# Substitutions in a nanobody against an archaeal DUF424 protein

The starting design is a nanobody (VHH) modelled against a DUF424 domain-containing protein from Archaea, with its CDR3 loop lying along a target strand.

Target: MITMKVTNINGEILLAAADSELVGREFRSGRLHINVKPEFYGEMKVSDETFLSTMNICTIANLVGRHVIDLAIKANFIDPENVINIGDVPHAQMARMPE

Starting design: QVQLVESGGGLVQPGGSLRLSCAASGSIFGVFRRGWYRQAPGKQRELVAHILSSGSTNYADSVKGRFTISRDNAKNTVYLQMNSLKPEDTAVYYCNEIRLGTRGDEIDLSGLYFSWGQGTQVTVSS

Structure prediction before any mutation:
């Protein structure tokens, strides 16, 4: 399951998406910290298809978890070289020009 | 709190060139994206060009081939080289930075923070 939130901010469409089992958890590795808080990643659970459709329209994405990251890589939204691991938890961000 | 200071704007004839600079007061640590927006009178602010932490660049269709974004990380500065300027390029140009949050010496990957410069006027007129 995927938990996600879409926010319009300064003309950008921000998609924050997380593997649902990670929501409410906190991870640290070295100087990196991620708190998978529902205020940022939302509370709505969506299908893989809904997530991928939203990736198609967003201008900024913040993704956390193996499932969302693997989906985004497979669909060519994320370059695997840009994935950061916080312990065993992968994270990636993406930005593109608005159409 | 990061401060962004633009410079290099001015009045130029059509076909001319300008180079905008944006100096940031903070560390490049945690920077995700720097970019240039512009806003013409009565219009919405639009993203013109950006450079990601990876070094990747992208441009709005209206400026491709004419504008080049670049950076000097040692000076914590981003540039916009604007060539073949047209009257429709007239606008206030804003430097923008998107960075991750910090908590002491840690980077918080779960947030995005926008910082804006004051803007610099570019006027393209005969």
């Amino acid at each position: 399951m995927i938990t996600m939130k879409v926010t319009n901010i300064n003309g950008e469409i921000l998609l924050a998406a997380a593997d649902s089992e990670l929501v409410g958890r906190e991870f640290r590795s070295g100087r990196l910290h991620i708190n998978v808080k529902p205020e940022f990643y939302g509370e709505m659970k969506v299908s893989d298809e809904t997530f991928l459709s939203t990736m198609n329209i967003c201008t900024i994405a913040n993704l956390v978890g193996r499932h969302v990251i693997d989906l985004a890589i497979k669909a060519n939204f994320i370059d695997p070289e840009n994935v950061i691991n916080i312990g065993d938890v992968p994270h990636a961000q993406m930005a593109r020009m608005p159409e | 709190q990061v401060q962004l200071v633009e410079s290099g704007g001015g009045l130029v004839q059509p076909g001319g060139s300008l180079r905008l600079s944006c100096a940031a007061s903070g560390s490049i640590f945690g920077v995700f994206r720097r970019g240039w927006y512009r806003q013409a009178p009565g219009k919405q602010r639009e993203l013109v060009a950006h450079i990601l932490s990876s070094g990747s660049t992208n441009y709005a269709d209206s400026v491709k081939g004419r504008f080049t974004i670049s950076r000097d990380n040692a000076k914590n500065t981003v540039y916009l080289q604007m060539n073949s300027l047209k009257p429709e390029d007239t606008a206030v140009y804003y430097c923008n930075e998107i960075r991750l949050g910090t908590r002491g010496d840690e980077i918080d990957l779960s947030g995005l923070y926008f910082s804006w410069g004051q803007g610099t006027q570019v006027t393209v007129s005969s």

Numbering is sequential along each chain. Binder Ile107 and Leu109 hydrogen-bond, backbone to backbone, with the target's Arg31–His33 stretch. Binder Arg33 and Glu106 form salt bridges with target Glu12 and Arg28 respectively, while CDR2 and the framework rest against target Met97. All structures and outcomes here are computer predictions, with binding judged by a model's interface score rather than measured.

## L52F

What does phenylalanine do at CDR2 position 52?

Result: Predicted affinity decreases. Binder Leu52 only grazes target Ala95, and the variant cannot be placed reliably. The ring may lack room, but no contacts confirm this.

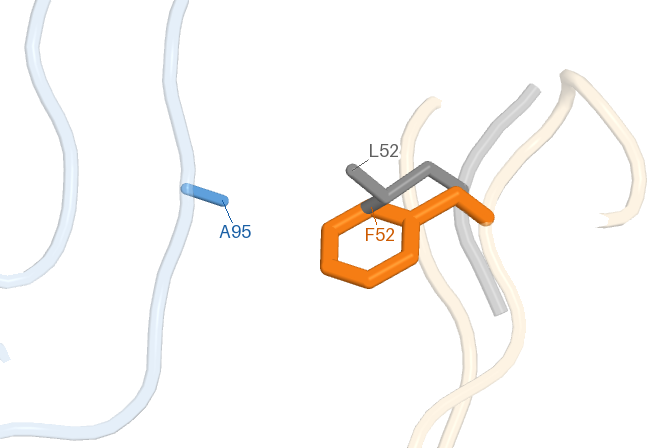
L52F beside target Ala95, with the old side chain gray, the new one orange and the target blue. Each close-up shows one of several predicted models, with close polar atoms joined by dashes; only those that persist from model to model count as bonds in the text.

## Y59W, L109F and F114T

How does a CDR2 tryptophan fare alongside two CDR3 substitutions?

Result: The variant is inferior by the score. Binder Tyr59 had skimmed target Met97, Leu109 lay against target Ile34, Ile86 and His91, and Phe114 covered target Ile9 and Ile60. Threonine may sacrifice hydrophobic cover, but without a dependable structure the cause stays open.

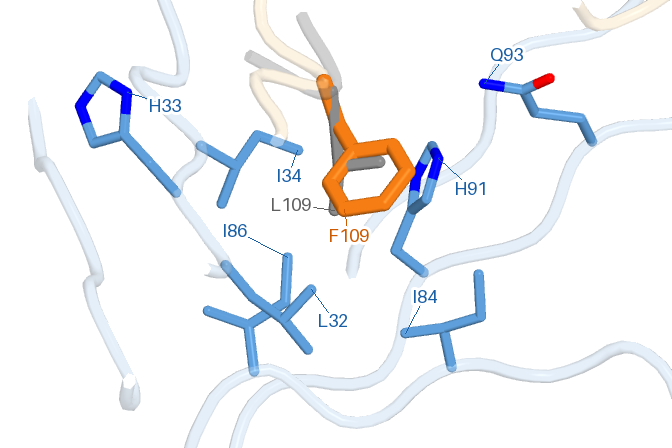
L109F among target Ile34, Ile86 and His91.

## F29I

What if isoleucine replaces this CDR1 ring?

Result: Predicted affinity is essentially unchanged. Binder Phe29 leans on target Arg31, which isoleucine hardly reaches, and binder Glu106 also stops packing there. These contacts appear dispensable.

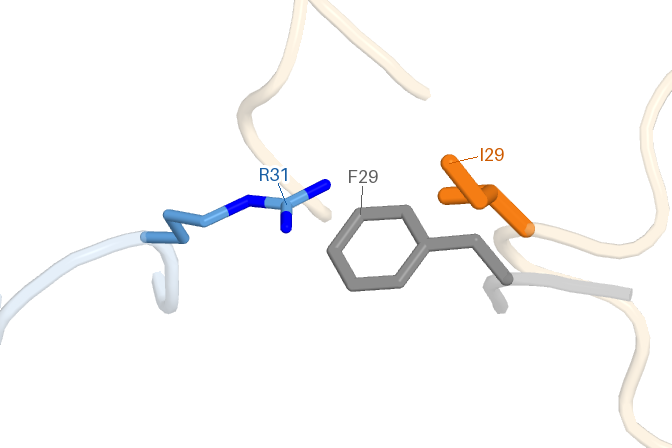
F29I near target Arg31.

## I107M

How does flexible methionine compare with branched isoleucine in CDR3?

Result: The two are level by the score. Methionine keeps the backbone hydrogen bonds to target Arg31 and His33 and the packing against Leu32, so it seems to do the same job.

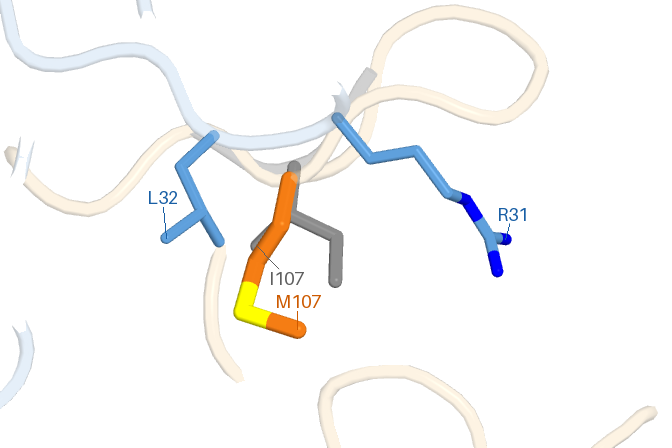
I107M with target Arg31 and Leu32.

## R103K, L109P and G111N

What follows from putting lysine, proline and asparagine into CDR3?

Result: Predicted affinity decreases, and no trustworthy pose emerges. Binder Arg103 had no lasting contact, and Gly111 only brushed target Phe40. Proline lacks an amide hydrogen and could disrupt position 109's pairing with target His33, though its effect is not isolated.

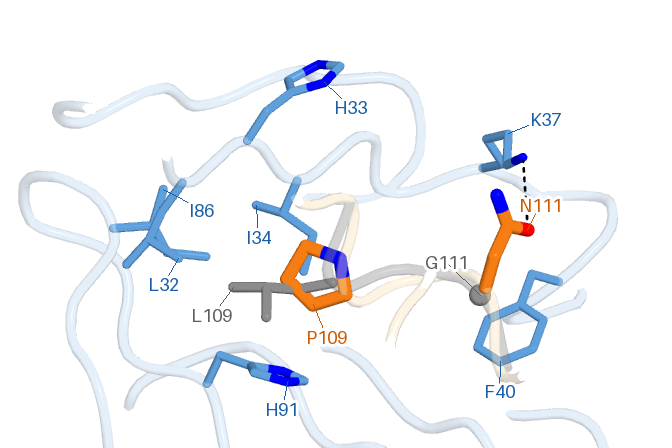
L109P and G111N near target His33, Ile34 and Phe40.

## F29S

How does small, polar serine fare in CDR1?

Result: Predicted affinity holds steady. Contact with target Arg31 disappears, again suggesting that binder Phe29 contributes little.

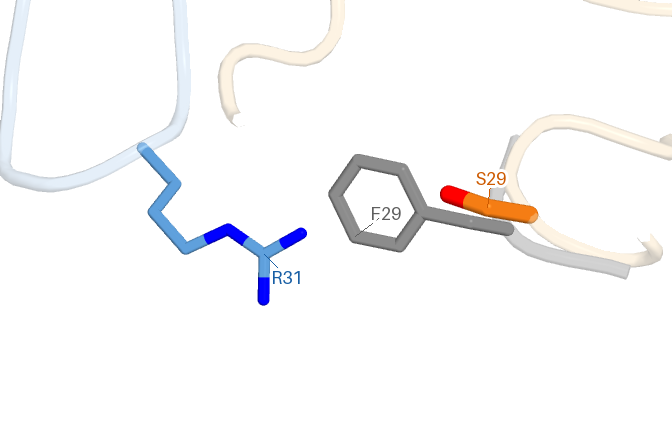
F29S near target Arg31.

## F32I

What happens when another CDR1 phenylalanine becomes isoleucine?

Result: The variant is comparable by the score, and the starting design remains the running best. Packing against target Gln93 and Ala95 dwindles to a light touch on Gln93. Elsewhere, binder Leu112 gains target Phe40, perhaps compensating, while binder Glu106 loses its packing on target Arg31.

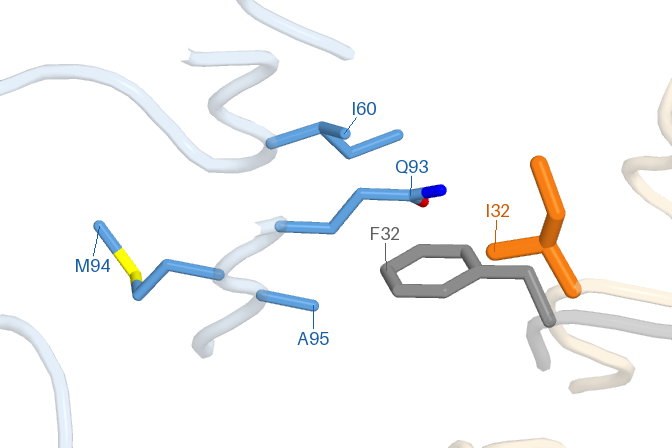
F32I facing target Gln93 and Ala95.

## F32W

What does tryptophan do at the same position?

Result: Predicted affinity increases greatly, and F32W is carried forward in the running best. Binder Trp32 retains target Gln93 and Ala95 and adds Ile60 and Met94. Its broader ring probably covers this largely nonpolar strand surface more fully. Binder Tyr37 also gains packing against target Glu12, while binder Phe29 loses its packing on target Arg31.

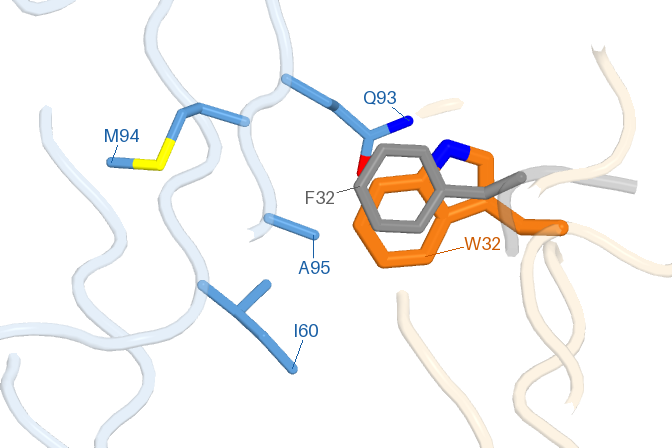
F32W facing target Ile60, Gln93, Met94 and Ala95.

## I107F

How does an aromatic ring fare at CDR3 position 107?

Result: By the score, it is inferior to the running best. The backbone bonds and packing against target Leu32 persist, while binder His50 and Leu109 gain contact with target Met97 and Leu32 respectively. The contacts do not explain the decline.

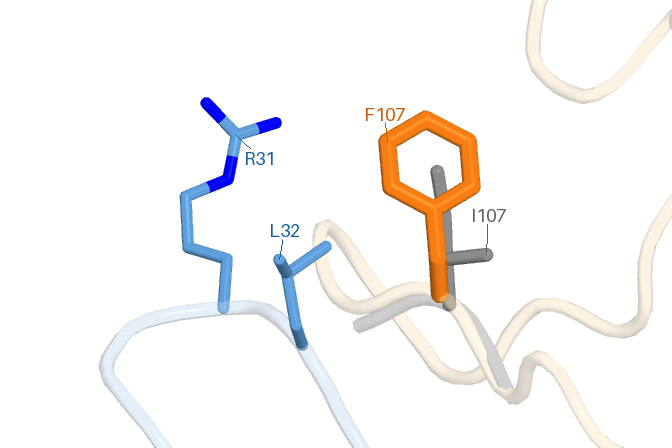
I107F with target Arg31 and Leu32.

## D105Q, E106S and I107F

What if that ring comes with two CDR3 acids made neutral?

Result: Predicted affinity decreases sharply. Binder Gln105 trades packing on target Arg31 for a backbone hydrogen bond, and Phe107 keeps the strand pairing. Binder Ser106 loses the salt bridge to target Arg28, and binder Leu47 leaves target Pro98. The missing charge pair plausibly adds to the cost of I107F.

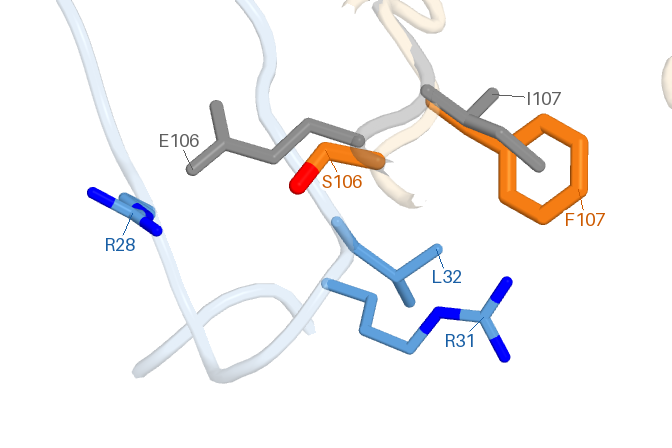
I107F and E106S near target Arg28, Arg31 and Leu32.

## D105Q, I107F and L109F

How do two CDR3 phenylalanines fare with glutamine at 105?

Result: This variant is far inferior by the score. Binder Gln105 again makes a backbone hydrogen bond with target Arg31, and binder Phe109 adds target Leu32 and Ile84. However, binder Phe107 and Ser110 lose their packing on target Leu32 and Tyr41 respectively. These shifts do not clearly account for so large a drop.

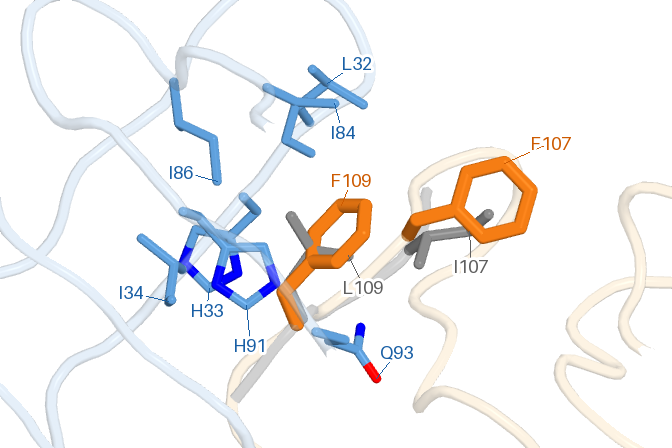
L109F and I107F among target Leu32, Ile34, Ile84 and Ile86.

## I107F, L109F and L112Y

How do the same phenylalanines fare with tyrosine at CDR3 position 112?

Result: The variant is superior by the score, and all three substitutions enter the running best. Binder Leu112 rested on target Leu14. Tyrosine also reaches target Phe40, Ile60, Asn62 and Gln93, hydrogen-bonding to the last two. Positions 107, 109 and 110 behave as in the previous variant, so tyrosine may drive the gain, though this variant alone cannot show that.

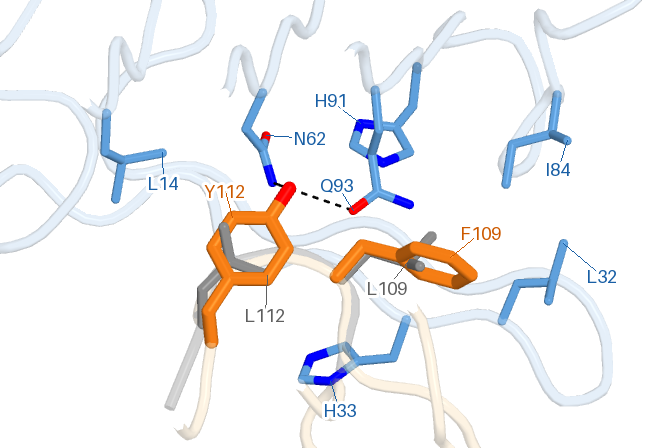
L109F and L112Y among target Leu14, Asn62, Ile84 and Gln93.

## Y112L

What if position 112 alone returns to leucine?

Result: Predicted affinity decreases steeply. The hydrogen bonds vanish, and leucine merely skims target Leu14, Phe40, Ile60 and Gln93. This isolates binder Tyr112 as important in the running best, probably because its ring and hydroxyl suit a partly hydrophobic, partly polar site.

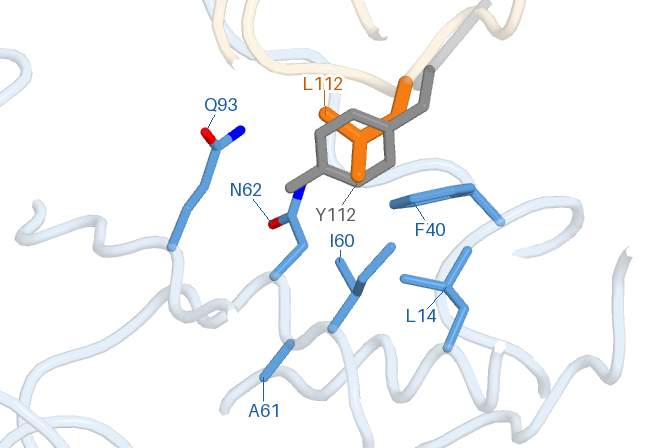
Y112L among target Leu14, Phe40, Asn62 and Gln93.

## R33I, Y59H and E106S

What comes of one substitution in each CDR?

Result: By the score, the variant is far inferior. Binder Ile33 and Ser106 still touch the target but lose the salt bridges to its Glu12 and Arg28, and binder His59 makes no stable contact. Binder Trp32 also loses target Ile60, Gln93 and Met94. New contacts, including a hydrogen bond from binder His50 to target Glu12, apparently cannot compensate.

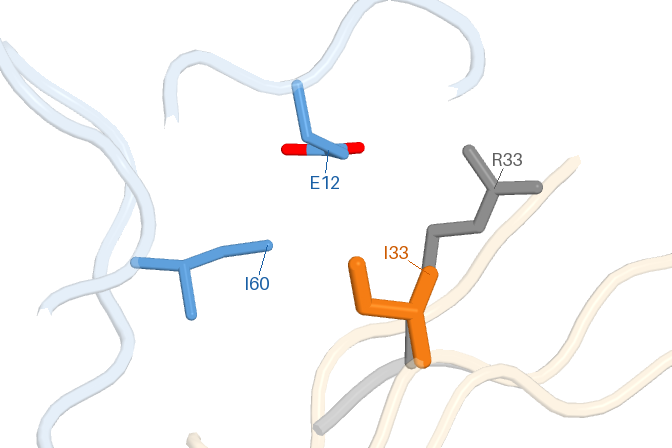
R33I near target Glu12 and Ile60, with the old binder laid onto the new pose.

## I98P, S110Y and F114I

How does CDR3 respond to proline, tyrosine and isoleucine together?

Result: There is a large decrease in predicted affinity. Binder Ile98 had grazed target Ile60, while Ser110 and Phe114 lay against target Asn35 and Ile9 respectively. The variant has no reliable placement, so loop distortion or crowding is only a guess.

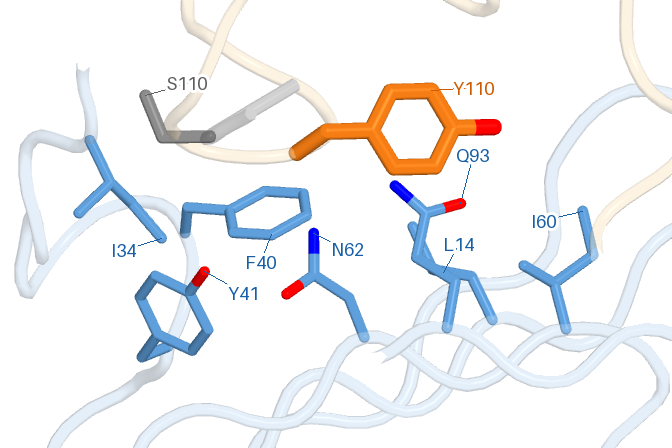
S110Y near target Ile34, Phe40 and Tyr41.

## Y59K, D105E and D108W

What does a CDR2 lysine do alongside a longer acid and a tryptophan in CDR3?

Result: Predicted affinity stays about the same, and the running best stands. Binder Glu105 forms a salt bridge with target Arg31, binder Trp108 and Glu106 engage target His33, and binder Lys59 only brushes target Met97, as tyrosine did. The added contacts bring no clear net gain.

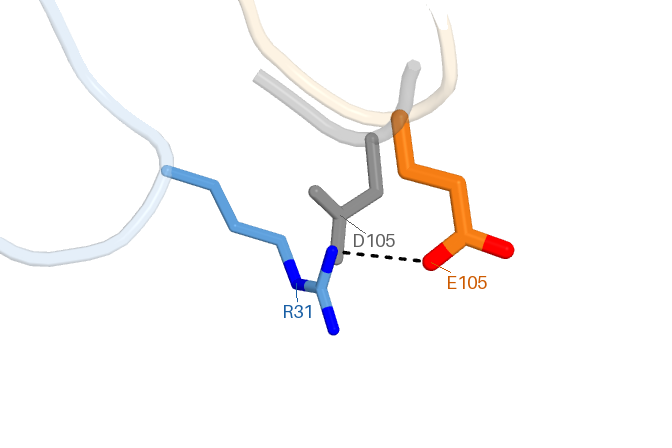
D105E beside target Arg31.

## G101D

What happens when a CDR3 glycine becomes aspartate?

Result: The substitution is inferior by the score. Neither residue holds a target contact, so contacts offer no explanation. Glycine may permit a loop shape that aspartate disfavors.

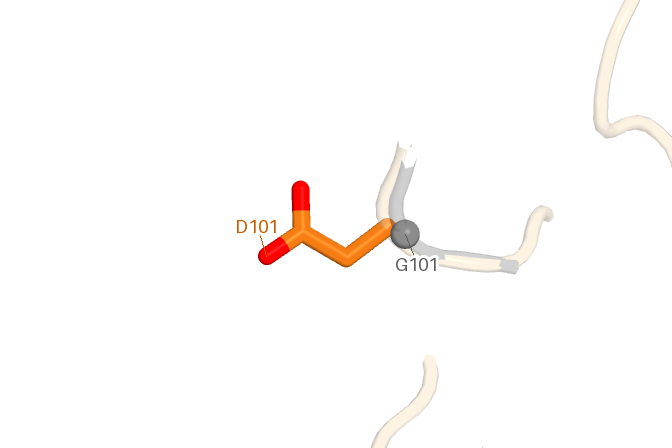
G101D, with no target residue close enough to be drawn.

## The overall best design

The best design carries F32W, I107F, L109F and L112Y. Its interface is confidently modelled, and its predicted affinity is far above that of the starting design.

Final design: QVQLVESGGGLVQPGGSLRLSCAASGSIFGVWRRGWYRQAPGKQRELVAHILSSGSTNYADSVKGRFTISRDNAKNTVYLQMNSLKPEDTAVYYCNEIRLGTRGDEFDFSGYYFSWGQGTQVTVSS

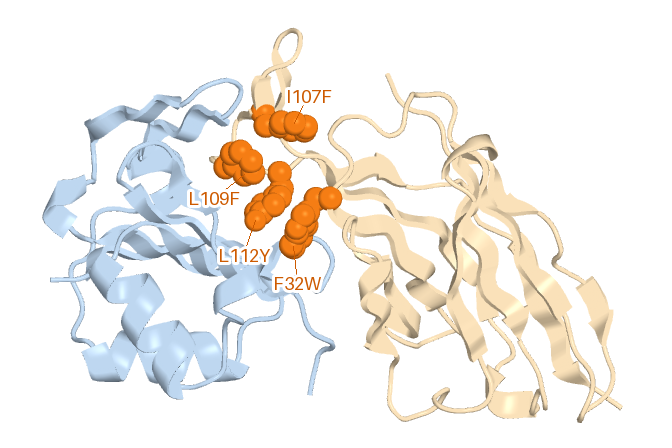
The final complex, with the target pale blue, the binder pale orange and the changed side chains as orange spheres.

## What this target wants

The predictions most clearly favor two binder aromatics: tryptophan at 32, spanning target Ile60 and Gln93 through Ala95, and tyrosine at 112, combining hydrophobic packing with hydrogen bonds to target Asn62 and Gln93.

They also favor hydrophobic residues at binder 107 and 109 that preserve backbone pairing with target Arg31 and His33. Phenylalanine is not shown to help at either position, and I107F alone decreases predicted affinity. Binder Arg33 and Glu106 appear worth keeping opposite target Glu12 and Arg28, as does binder Phe114 against target Ile9, although each is changed only in combination. Binder position 29 tolerates smaller side chains.

The predictions disfavor phenylalanine at 52, aspartate at 101, and the combinations that remove salt bridges or put proline into CDR3.